Target, the bacterial large ribosomal subunit protein uL22: MDVSAQLRFLRHGPRKVRLLADMVRGLDVQKAVSVLLFDPHHPARALKKLIESAAANARHNFQLDAANLYVKQIRVDGGPVLKRMFPRAMGRGAPIRRRTSHITVILGERVARSGKKEEKEKSKQ

Starting antibody Fv: VH: QVQLQQWGAGLLKPSETLSLTCAVYGGSISDHDWSWIRQPPGKGLEWIGEIKYTGRAAYNPSLKSRVTMSVDTSKNQFSLKVSSVTAADTAVYFCAREDLHTGGMDVWGKGTTVTVSS VL: QSVLTQPPSASGTPGQRVSISCSGSSSNIELLNVWWYQQLPGTAPKLLIFNDDERPSGVPDRFSGSKSGTSASLAISGLRSEDEADYYCAAYDLEQQSRVFGTGTKVTVL

This is the structural model for those sequences.
């Protein structure tokens, strides 16, 4: 059983958010939340809230135990680069950009891994 | 500058399908995302959904089972369908450009009044 | 019911400053961008503020946005008769998985 959630319009560029996503991909939900808790920066708080919200929805809507959930997939989409629209006197060179990010998280249920060989899981798009 | 012109049937009976179309003038449909928003008489705004020029859409979950959006890039148009309408769907429906930089709806159509009779 | 709550009305005389609050939560305003829209009577909404506090080109600088915690605010300084309109905050809400609009505030110029 996979449970998905999305967060949109985070006022941070996707490069920094992807670094955080990489840190938590594949972790148990409790471990992912712990990792993000120790990073006081805004993007980490947002990703932590998203993961917590997805886990709460899994418990509420599907009666899943959060202790058995892990971050199966996490995808960060970026916003476009704005073309310059101001006269030369208003711009200093490179365009001023306010990048945003959108984050999609899919939580999965753990399966037993008691000494049997693991199969590689496919990445989902 | 970019302008949106919208049209569609304004009077429906319960259970019919609402169908609205919005044409983009003065710009390309491929440059932004496109939204539909509705406003019941005397009430606030409700976001219905958005669609990219590629056809990928996202919908308000409360409406998702009844809503379909589409885009026709050759005509520079996008459309909304709401199936199984009831009196609760009576509203002014707006199309809007969702600016990719700001994420805000910065260009709006003039609105289409839709009434679902008894 | 409403994810973003605004006072139903606000008023002032010409030249005064009027502020409109928008109360949300950590699922929206605290962590994500805030927009403000102006809707003049009988017209479509117009974008006033994006990214919490930025104005699109053509919006006078007497309109300003701010955000603190789970609450956002729109201020109109130097109130003018043409500012008489409905004002809506907006944000994405991760719990609803949707864009949401505030309940709206009718500003009256006395």
């Amino acid at each position: 059983m996979d449970v998905s959630a999305q967060l949109r319009f985070l006022r941070h560029g996707p490069r920094k958010v992807r670094l955080l996503a990489d840190m938590v991909r594949g972790l148990d939900v409790q471990k992912a939340v712990s990792v993000l808790l120790f990073d006081p920066h805004h993007p980490a708080r947002a990703l932590k809230k998203l993961i917590e919200s997805a886990a709460a929805n899994a418990r509420h809507n599907f009666q899943l135990d959060a202790a058995n959930l892990y971050v199966k997939q996490i995808r960060v989409d970026g916003g476009p680069v704005l073309k310059r629209m101001f006269p030369r006197a208003m711009g200093r060179g490179a365009p001023i950009r306010r990048r945003t990010s959108h984050i999609t998280v899919i939580l999965g249920e753990r399966v037993a891994r008691s000494g049997k060989k693991e199969e590689k899981e496919k990445s989902k798009q | 500058q970019v302008q949106l012109q919208q049209w569609g049937a304004g009077l429906l009976k319960p259970s019919e399908t609402l169908s609205l179309t919005c044409a983009v003038y003065g710009g390309s449909i491929s440059d932004h995302d496109w939204s539909w928003i509705r406003q019941p008489p005397g009430k606030g705004l409700e976001w219905i959904g958005e669609i990219k020029y590629t056809g990928r859409a996202a919908y308000n979950p409360s409406l998702k089972s009844r809503v379909t959006m589409s885009v026709d890039t050759s005509k520079n148009q996008f459309s909304l369908k709401v199936s199984s309408v009831t009196a609760a769907d009576t509203a002014v429906y707006f199309c809007a450009r969702e600016d990719l930089h700001t994420g805000g709806m910065d260009v709006w159509g003039k609105g289409t009044t839709v009434t679902v009779s008894s | 019911q409403s994810v973003l709550t605004q006072p139903p009305s606000a008023s002032g005389t010409p030249g005064q400053r009027v502020s409109i609050s928008c109360s949300g939560s950590s699922s929206n305003i605290e962590l994500l961008n805030v927009w403000w829209y102006q809707q003049l009577p009988g017209t479509a909404p117009k974008l006033l503020i994006f990214n919490d506090d930025e104005r699109p080109s053509g919006v006078p600088d007497r309109f300003s946005g701010s955000k603190s915690g789970t609450s956002a605010s729109l201020a109109i300084s130097g109130l003018r008769s043409e500012d008489e309109a409905d004002y809506y905050c907006a944000a994405y809400d991760l719990e609803q998985q949707s864009r949401v609009f505030g309940t709206g505030t009718k500003v009256t110029v006395l």

The site comprised strand residues A5 to L10, R75, D77, P80 to R84, R98 and T100, loop residue R11, and a helical face from H42 to S53. Target residues carry no prefix; binder residues carry H: (heavy) or L: (light) and are numbered sequentially along each chain. All structures and effects came from computational prediction, not measurement.

## Variant 1: L:N33

The swap was N to M at position L:33, where asparagine had packed against F9 and hydrogen-bonded to its backbone. The predicted verdict was stabilizing for binding, and this variant became the current lead. Methionine kept the backbone pairing and packing with F9 and also reached R11 and T100. The broader packing probably outweighed the loss of the asparagine side-chain hydrogen bond and of one between L:N51 and R11.

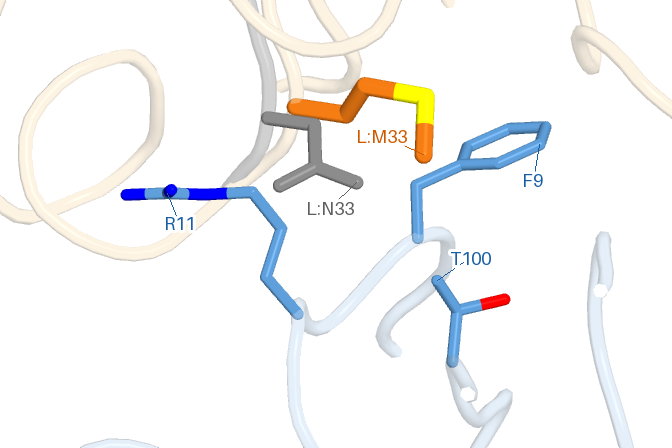
N to M at position L:33, with the old side chain gray, the new one orange, and target residues F9, R11 and T100 blue. The close-ups each come from a single predicted structure, whose polar contacts are dashed; the text follows the consensus of the predictions, so the two can differ.

## Variant 2: L:L32

L to W at position L:32 replaced a leucine lying against L7 and L10. The computed call was far worse than the current lead. The complex could not be modelled with confidence, so crowding by the bulky indole remained only a plausible explanation.

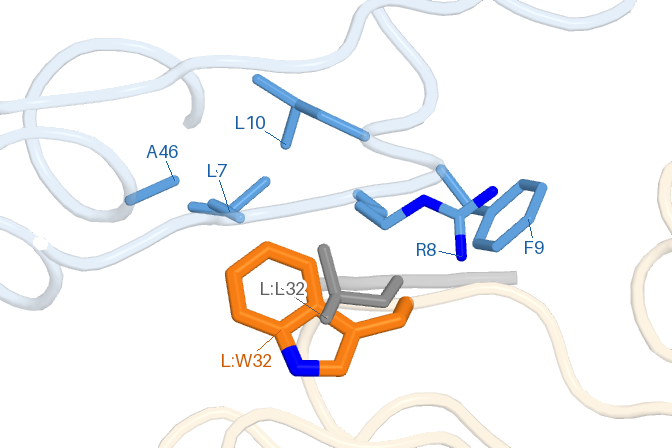
L to W at position L:32, with target residues L7 to L10 and A46.

## Variant 3: L:L31

L to S at position L:31 shortened a side chain that had rested on helical residues H42 and A46. All told, the variant was predicted to bind more weakly than the current lead. Serine only grazed F9, L10, R11 and H42, and L:L94 lost contact with L50. A small polar group probably covered this surface less well.

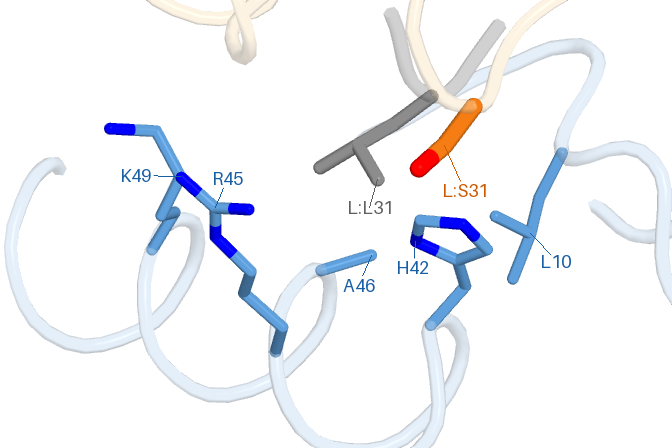
L to S at position L:31, with target residues L10, H42, R45, A46 and K49.

## Variant 4: L:E54 and L:Q97

This variant combined E to P at position L:54 with Q to N at position L:97. Glutamate had formed a salt bridge with R98, while glutamine had packed against A5 and Q6 and hydrogen-bonded to the Q6 backbone. Predicted affinity went down relative to the current lead. Proline made no lasting contact, and asparagine kept only the hydrogen bond. L:D53 gained a salt bridge with R84, but L:L32 lost its packing on L7, as did L:L94 on L50. Either swap could have been responsible.

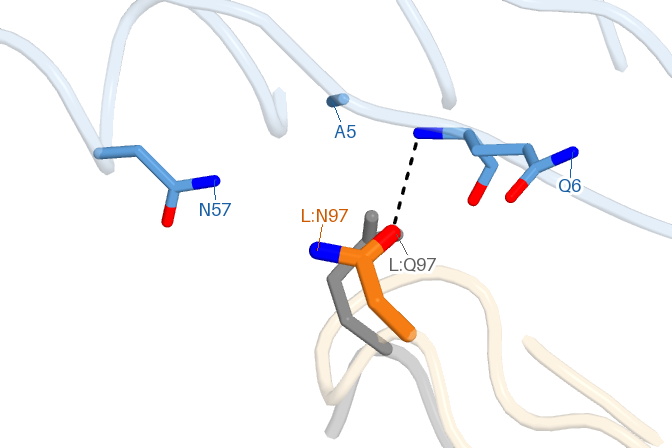
Q to N at position L:97, with target residues A5, Q6 and N57.

## Variant 5: L:Y92

Y to R at position L:92 replaced a tyrosine that had lain along Q6 to F9 and hydrogen-bonded to the Q6 backbone. The variant was modelled as a weaker binder than the current lead. Arginine packed only against the similarly charged R8, which also gained a salt bridge with H:D33 and a positive neighbour in H:K52. L:D53 paired with R84, but L:L32 lost L10, L:F50 lost L82, and L:M33 lost its backbone bond to F9. Removing the ring and adding charge apparently unsettled the surrounding interface.

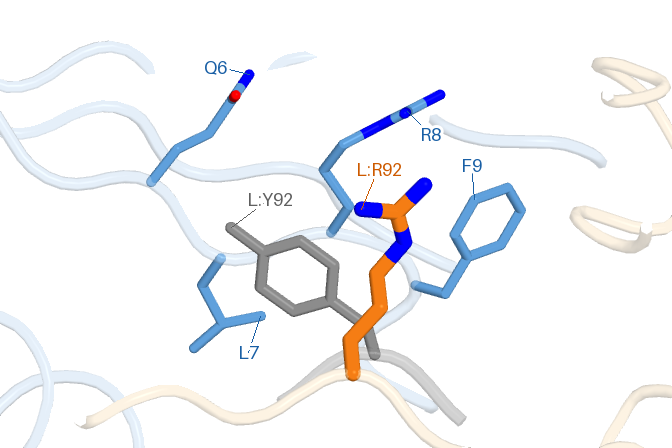
Y to R at position L:92, with target residues Q6, L7, R8 and F9.

## Variant 6: H:E50

The swap was E to R at position H:50, whose glutamate had formed a salt bridge with R8. Against the current lead, the computed verdict was destabilizing for binding. The new arginine sat near R8, and H:R56 approached R75. Exchanging attraction for repulsion was the likely cost.

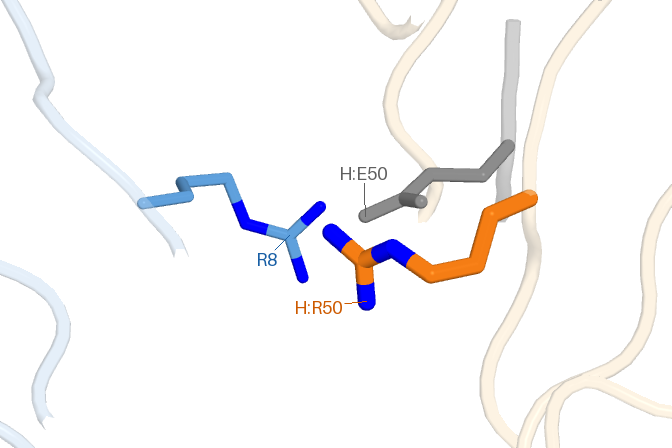
E to R at position H:50, with target residue R8.

## Variant 7: L:S27 and L:L31

S to Q at position L:27 accompanied L to Q at position L:31. Serine had only brushed K49, whereas leucine had packed against H42 and A46. The predicted call was far worse than the current lead, and no reliable binding arrangement emerged. Loss of nonpolar packing at L:31 would agree with variant 3, although neither glutamine was tested alone.

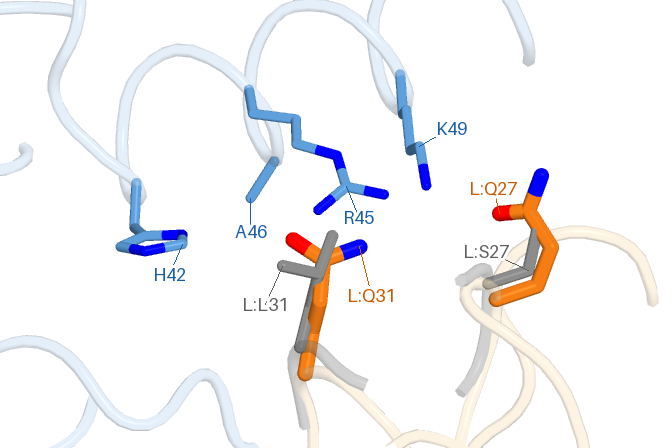
S to Q at position L:27 and L to Q at position L:31, with target residues H42, R45, A46 and K49.

## Variant 8: L:L32

L to N at position L:32 put a polar side chain of similar size where leucine had met L7 and L10. Overall, the variant was expected to bind more weakly than the current lead. Asparagine made only glancing contact with L7 to L10, L:L31 traded H42 for K49, H:E98 lost its salt bridge with R8, and H:R56 neared R75. This patch seemed to need hydrophobic character as well as suitable size.

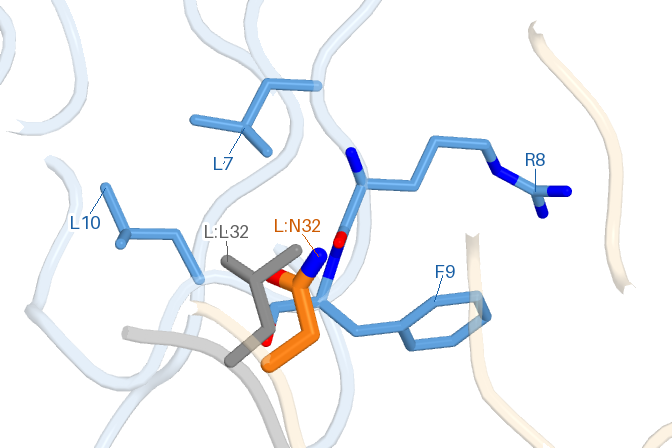
L to N at position L:32, with target residues L7, R8, F9 and L10.

## Variant 9: L:D52

D to T at position L:52 replaced an aspartate that had packed against R11 and formed a salt bridge with it. Predicted affinity fell far below that of the current lead. The binder could not be placed confidently, but neutral threonine presumably left R11 without an important countercharge.

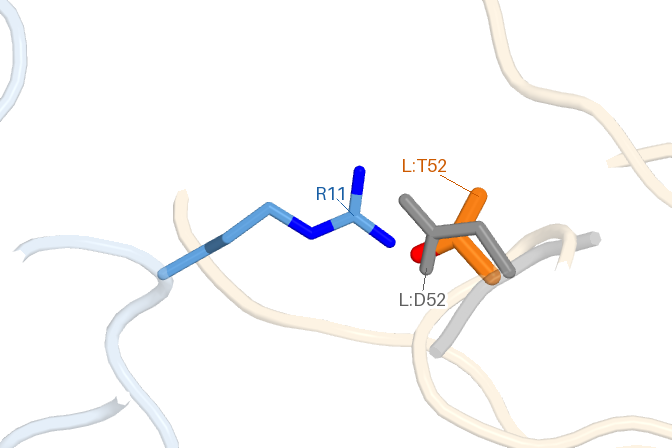
D to T at position L:52, with target residue R11.

## Variant 10: L:E30 and L:R99

The swaps were E to K at position L:30 and R to N at position L:99. Glutamate had formed a salt bridge with R45, and arginine had touched F9 while lying near the positive R8. The variant was predicted to be a far weaker binder than the current lead, and its modelled placement was unreliable. Charge reversal beside R45 was a plausible cause, but the two effects were not separated.

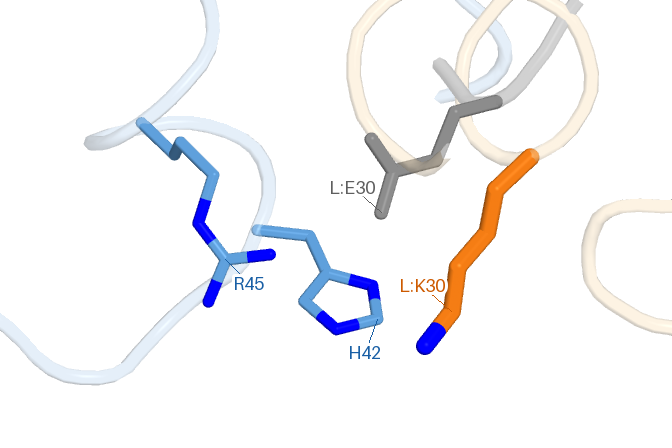
E to K at position L:30, with target residues H42 and R45.

## Variant 11: L:N51 and L:Y92

N to K at position L:51 was paired with Y to V at position L:92. Asparagine had contacted L82, and tyrosine had spanned Q6 to F9. The predicted verdict was strongly destabilizing for binding relative to the current lead, with no dependable model of the contacts. Lysine may have been repelled by nearby basic residues, valine may have been too short to cover the strand, or both.

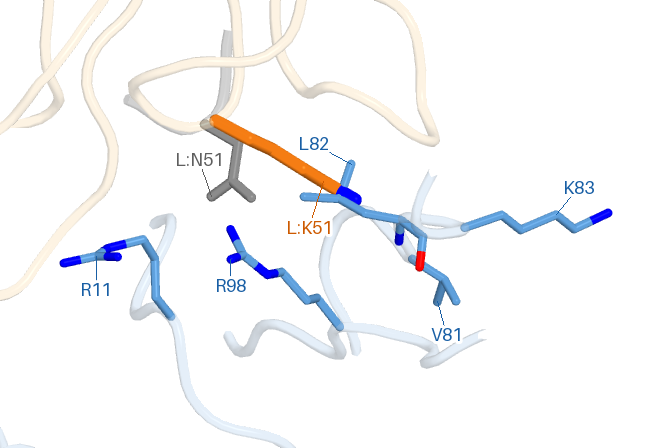
N to K at position L:51, laid onto the earlier design's pose, with target residues R11, V81, L82, K83 and R98.

## Variant 12: H:G104

G to A at position H:104 added a methyl group to a CDR-H3 residue that had made no persistent target contact. The computed call was far worse than the current lead. Alanine made no such contact either, and the only change, H:R56 nearing R75, hardly explained so large an effect. Glycine may have permitted a loop shape or close fit unavailable to alanine.

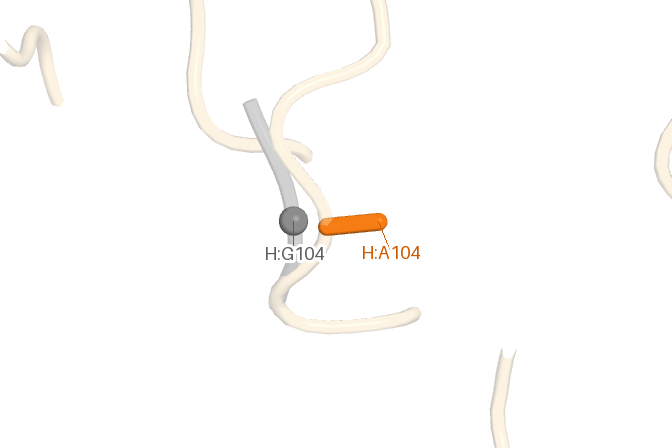
G to A at position H:104, with no target residue close enough to be drawn.

## Variant 13: L:L32

L to H at position L:32 exchanged the leucine against L7 and L10 for a polar ring. All told, the variant was predicted to bind far more weakly than the current lead, and its contacts could not be assigned with confidence. Both rings tried here fared worse than asparagine, suggesting that shape mattered alongside hydrophobicity.

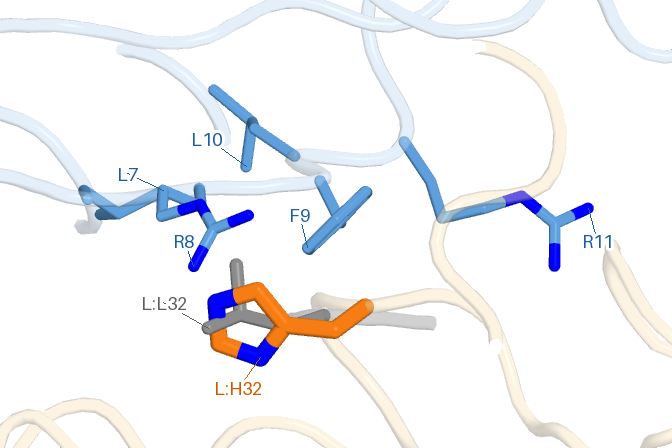
L to H at position L:32, with target residues L7 to R11.

## Variant 14: H:D99

The swap was D to S at position H:99, a CDR-H3 residue without sustained target contact. Predicted affinity went up, and this variant, still carrying L:M33, became the current lead. Serine likewise did not engage the target, so the contacts offered no explanation. An indirect effect on the loop was possible.

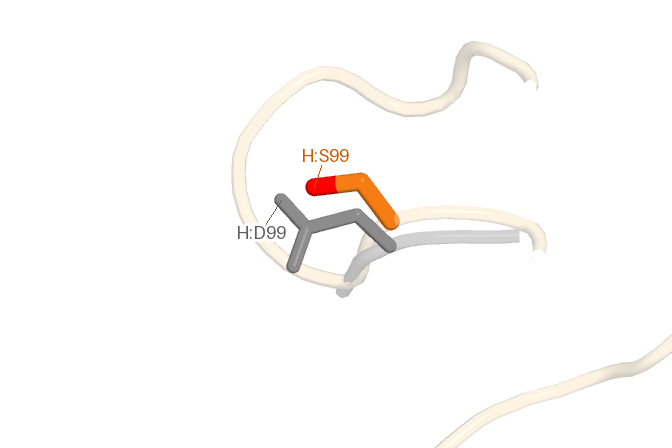
D to S at position H:99, with no target residue near enough to be shown.

## Variant 15: L:S26 and L:R99

S to W at position L:26 was combined with R to Q at position L:99. Serine had packed against and hydrogen-bonded to K49, while arginine had rested on F9 near R8. The variant was modelled as a stronger binder than the current lead, and both swaps were kept. Tryptophan lay against K49 without the hydrogen bond, and glutamine only skimmed F9. H:E98 gained packing on F9, H:H101 a hydrogen bond to the V81 backbone, and the L:L31 backbone one to H42, while L:N51 lost packing on R11. Relief of repulsion near R8 or a broader surface against K49 could have helped, but neither was isolated.

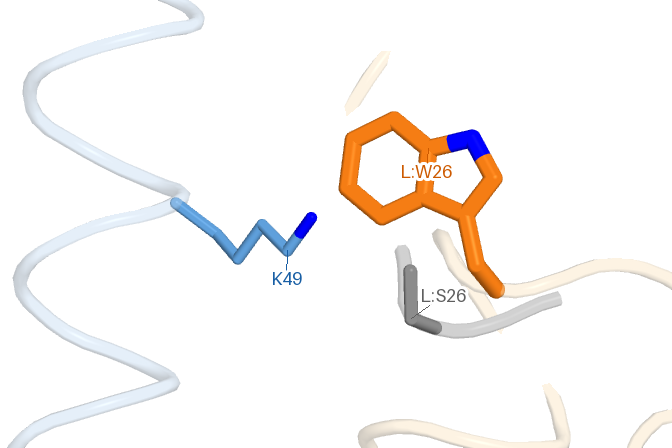
S to W at position L:26, with target residue K49.

## Highest-ranked design

Variant 15 ranked highest and was predicted to bind far better than the start. It carried L:W26, L:M33, L:Q99 and H:S99.

Its sequence: VH: QVQLQQWGAGLLKPSETLSLTCAVYGGSISDHDWSWIRQPPGKGLEWIGEIKYTGRAAYNPSLKSRVTMSVDTSKNQFSLKVSSVTAADTAVYFCARESLHTGGMDVWGKGTTVTVSS VL: QSVLTQPPSASGTPGQRVSISCSGSWSNIELLMVWWYQQLPGTAPKLLIFNDDERPSGVPDRFSGSKSGTSASLAISGLRSEDEADYYCAAYDLEQQSQVFGTGTKVTVL

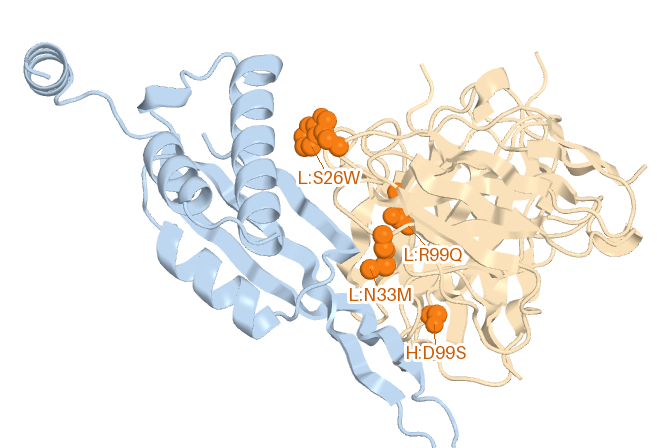
The whole final complex, with the target pale blue, the binder pale orange, and side chains that differ from the start as orange spheres.

## Preferences of the site

The predictions favored nonpolar packing, mostly from the light chain, surrounded by acidic partners for the target's arginines. Leucine was preferred at L:32 against L7 and L10 and at L:31 against the helix, methionine at L:33 against F9 and R11, and tyrosine at L:92 along the Q6 strand. L:W35 and L:L94 added packing but were never varied. Single swaps supported acids at H:50 for R8 and L:52 for R11. Support for L:E30 near R45, L:E54 near R98, L:Q97 near Q6, and L:W26 with L:Q99 came only from paired swaps. In CDR-H3, glycine at H:104 and serine at H:99 were favored despite lacking steady target contact.

The predictions argued against rings or polar groups at L:32, polar replacements at L:31, removal of the acids facing R8 and R11 at H:50 and L:52, added positive charge near R8, and even one extra methyl group at H:104.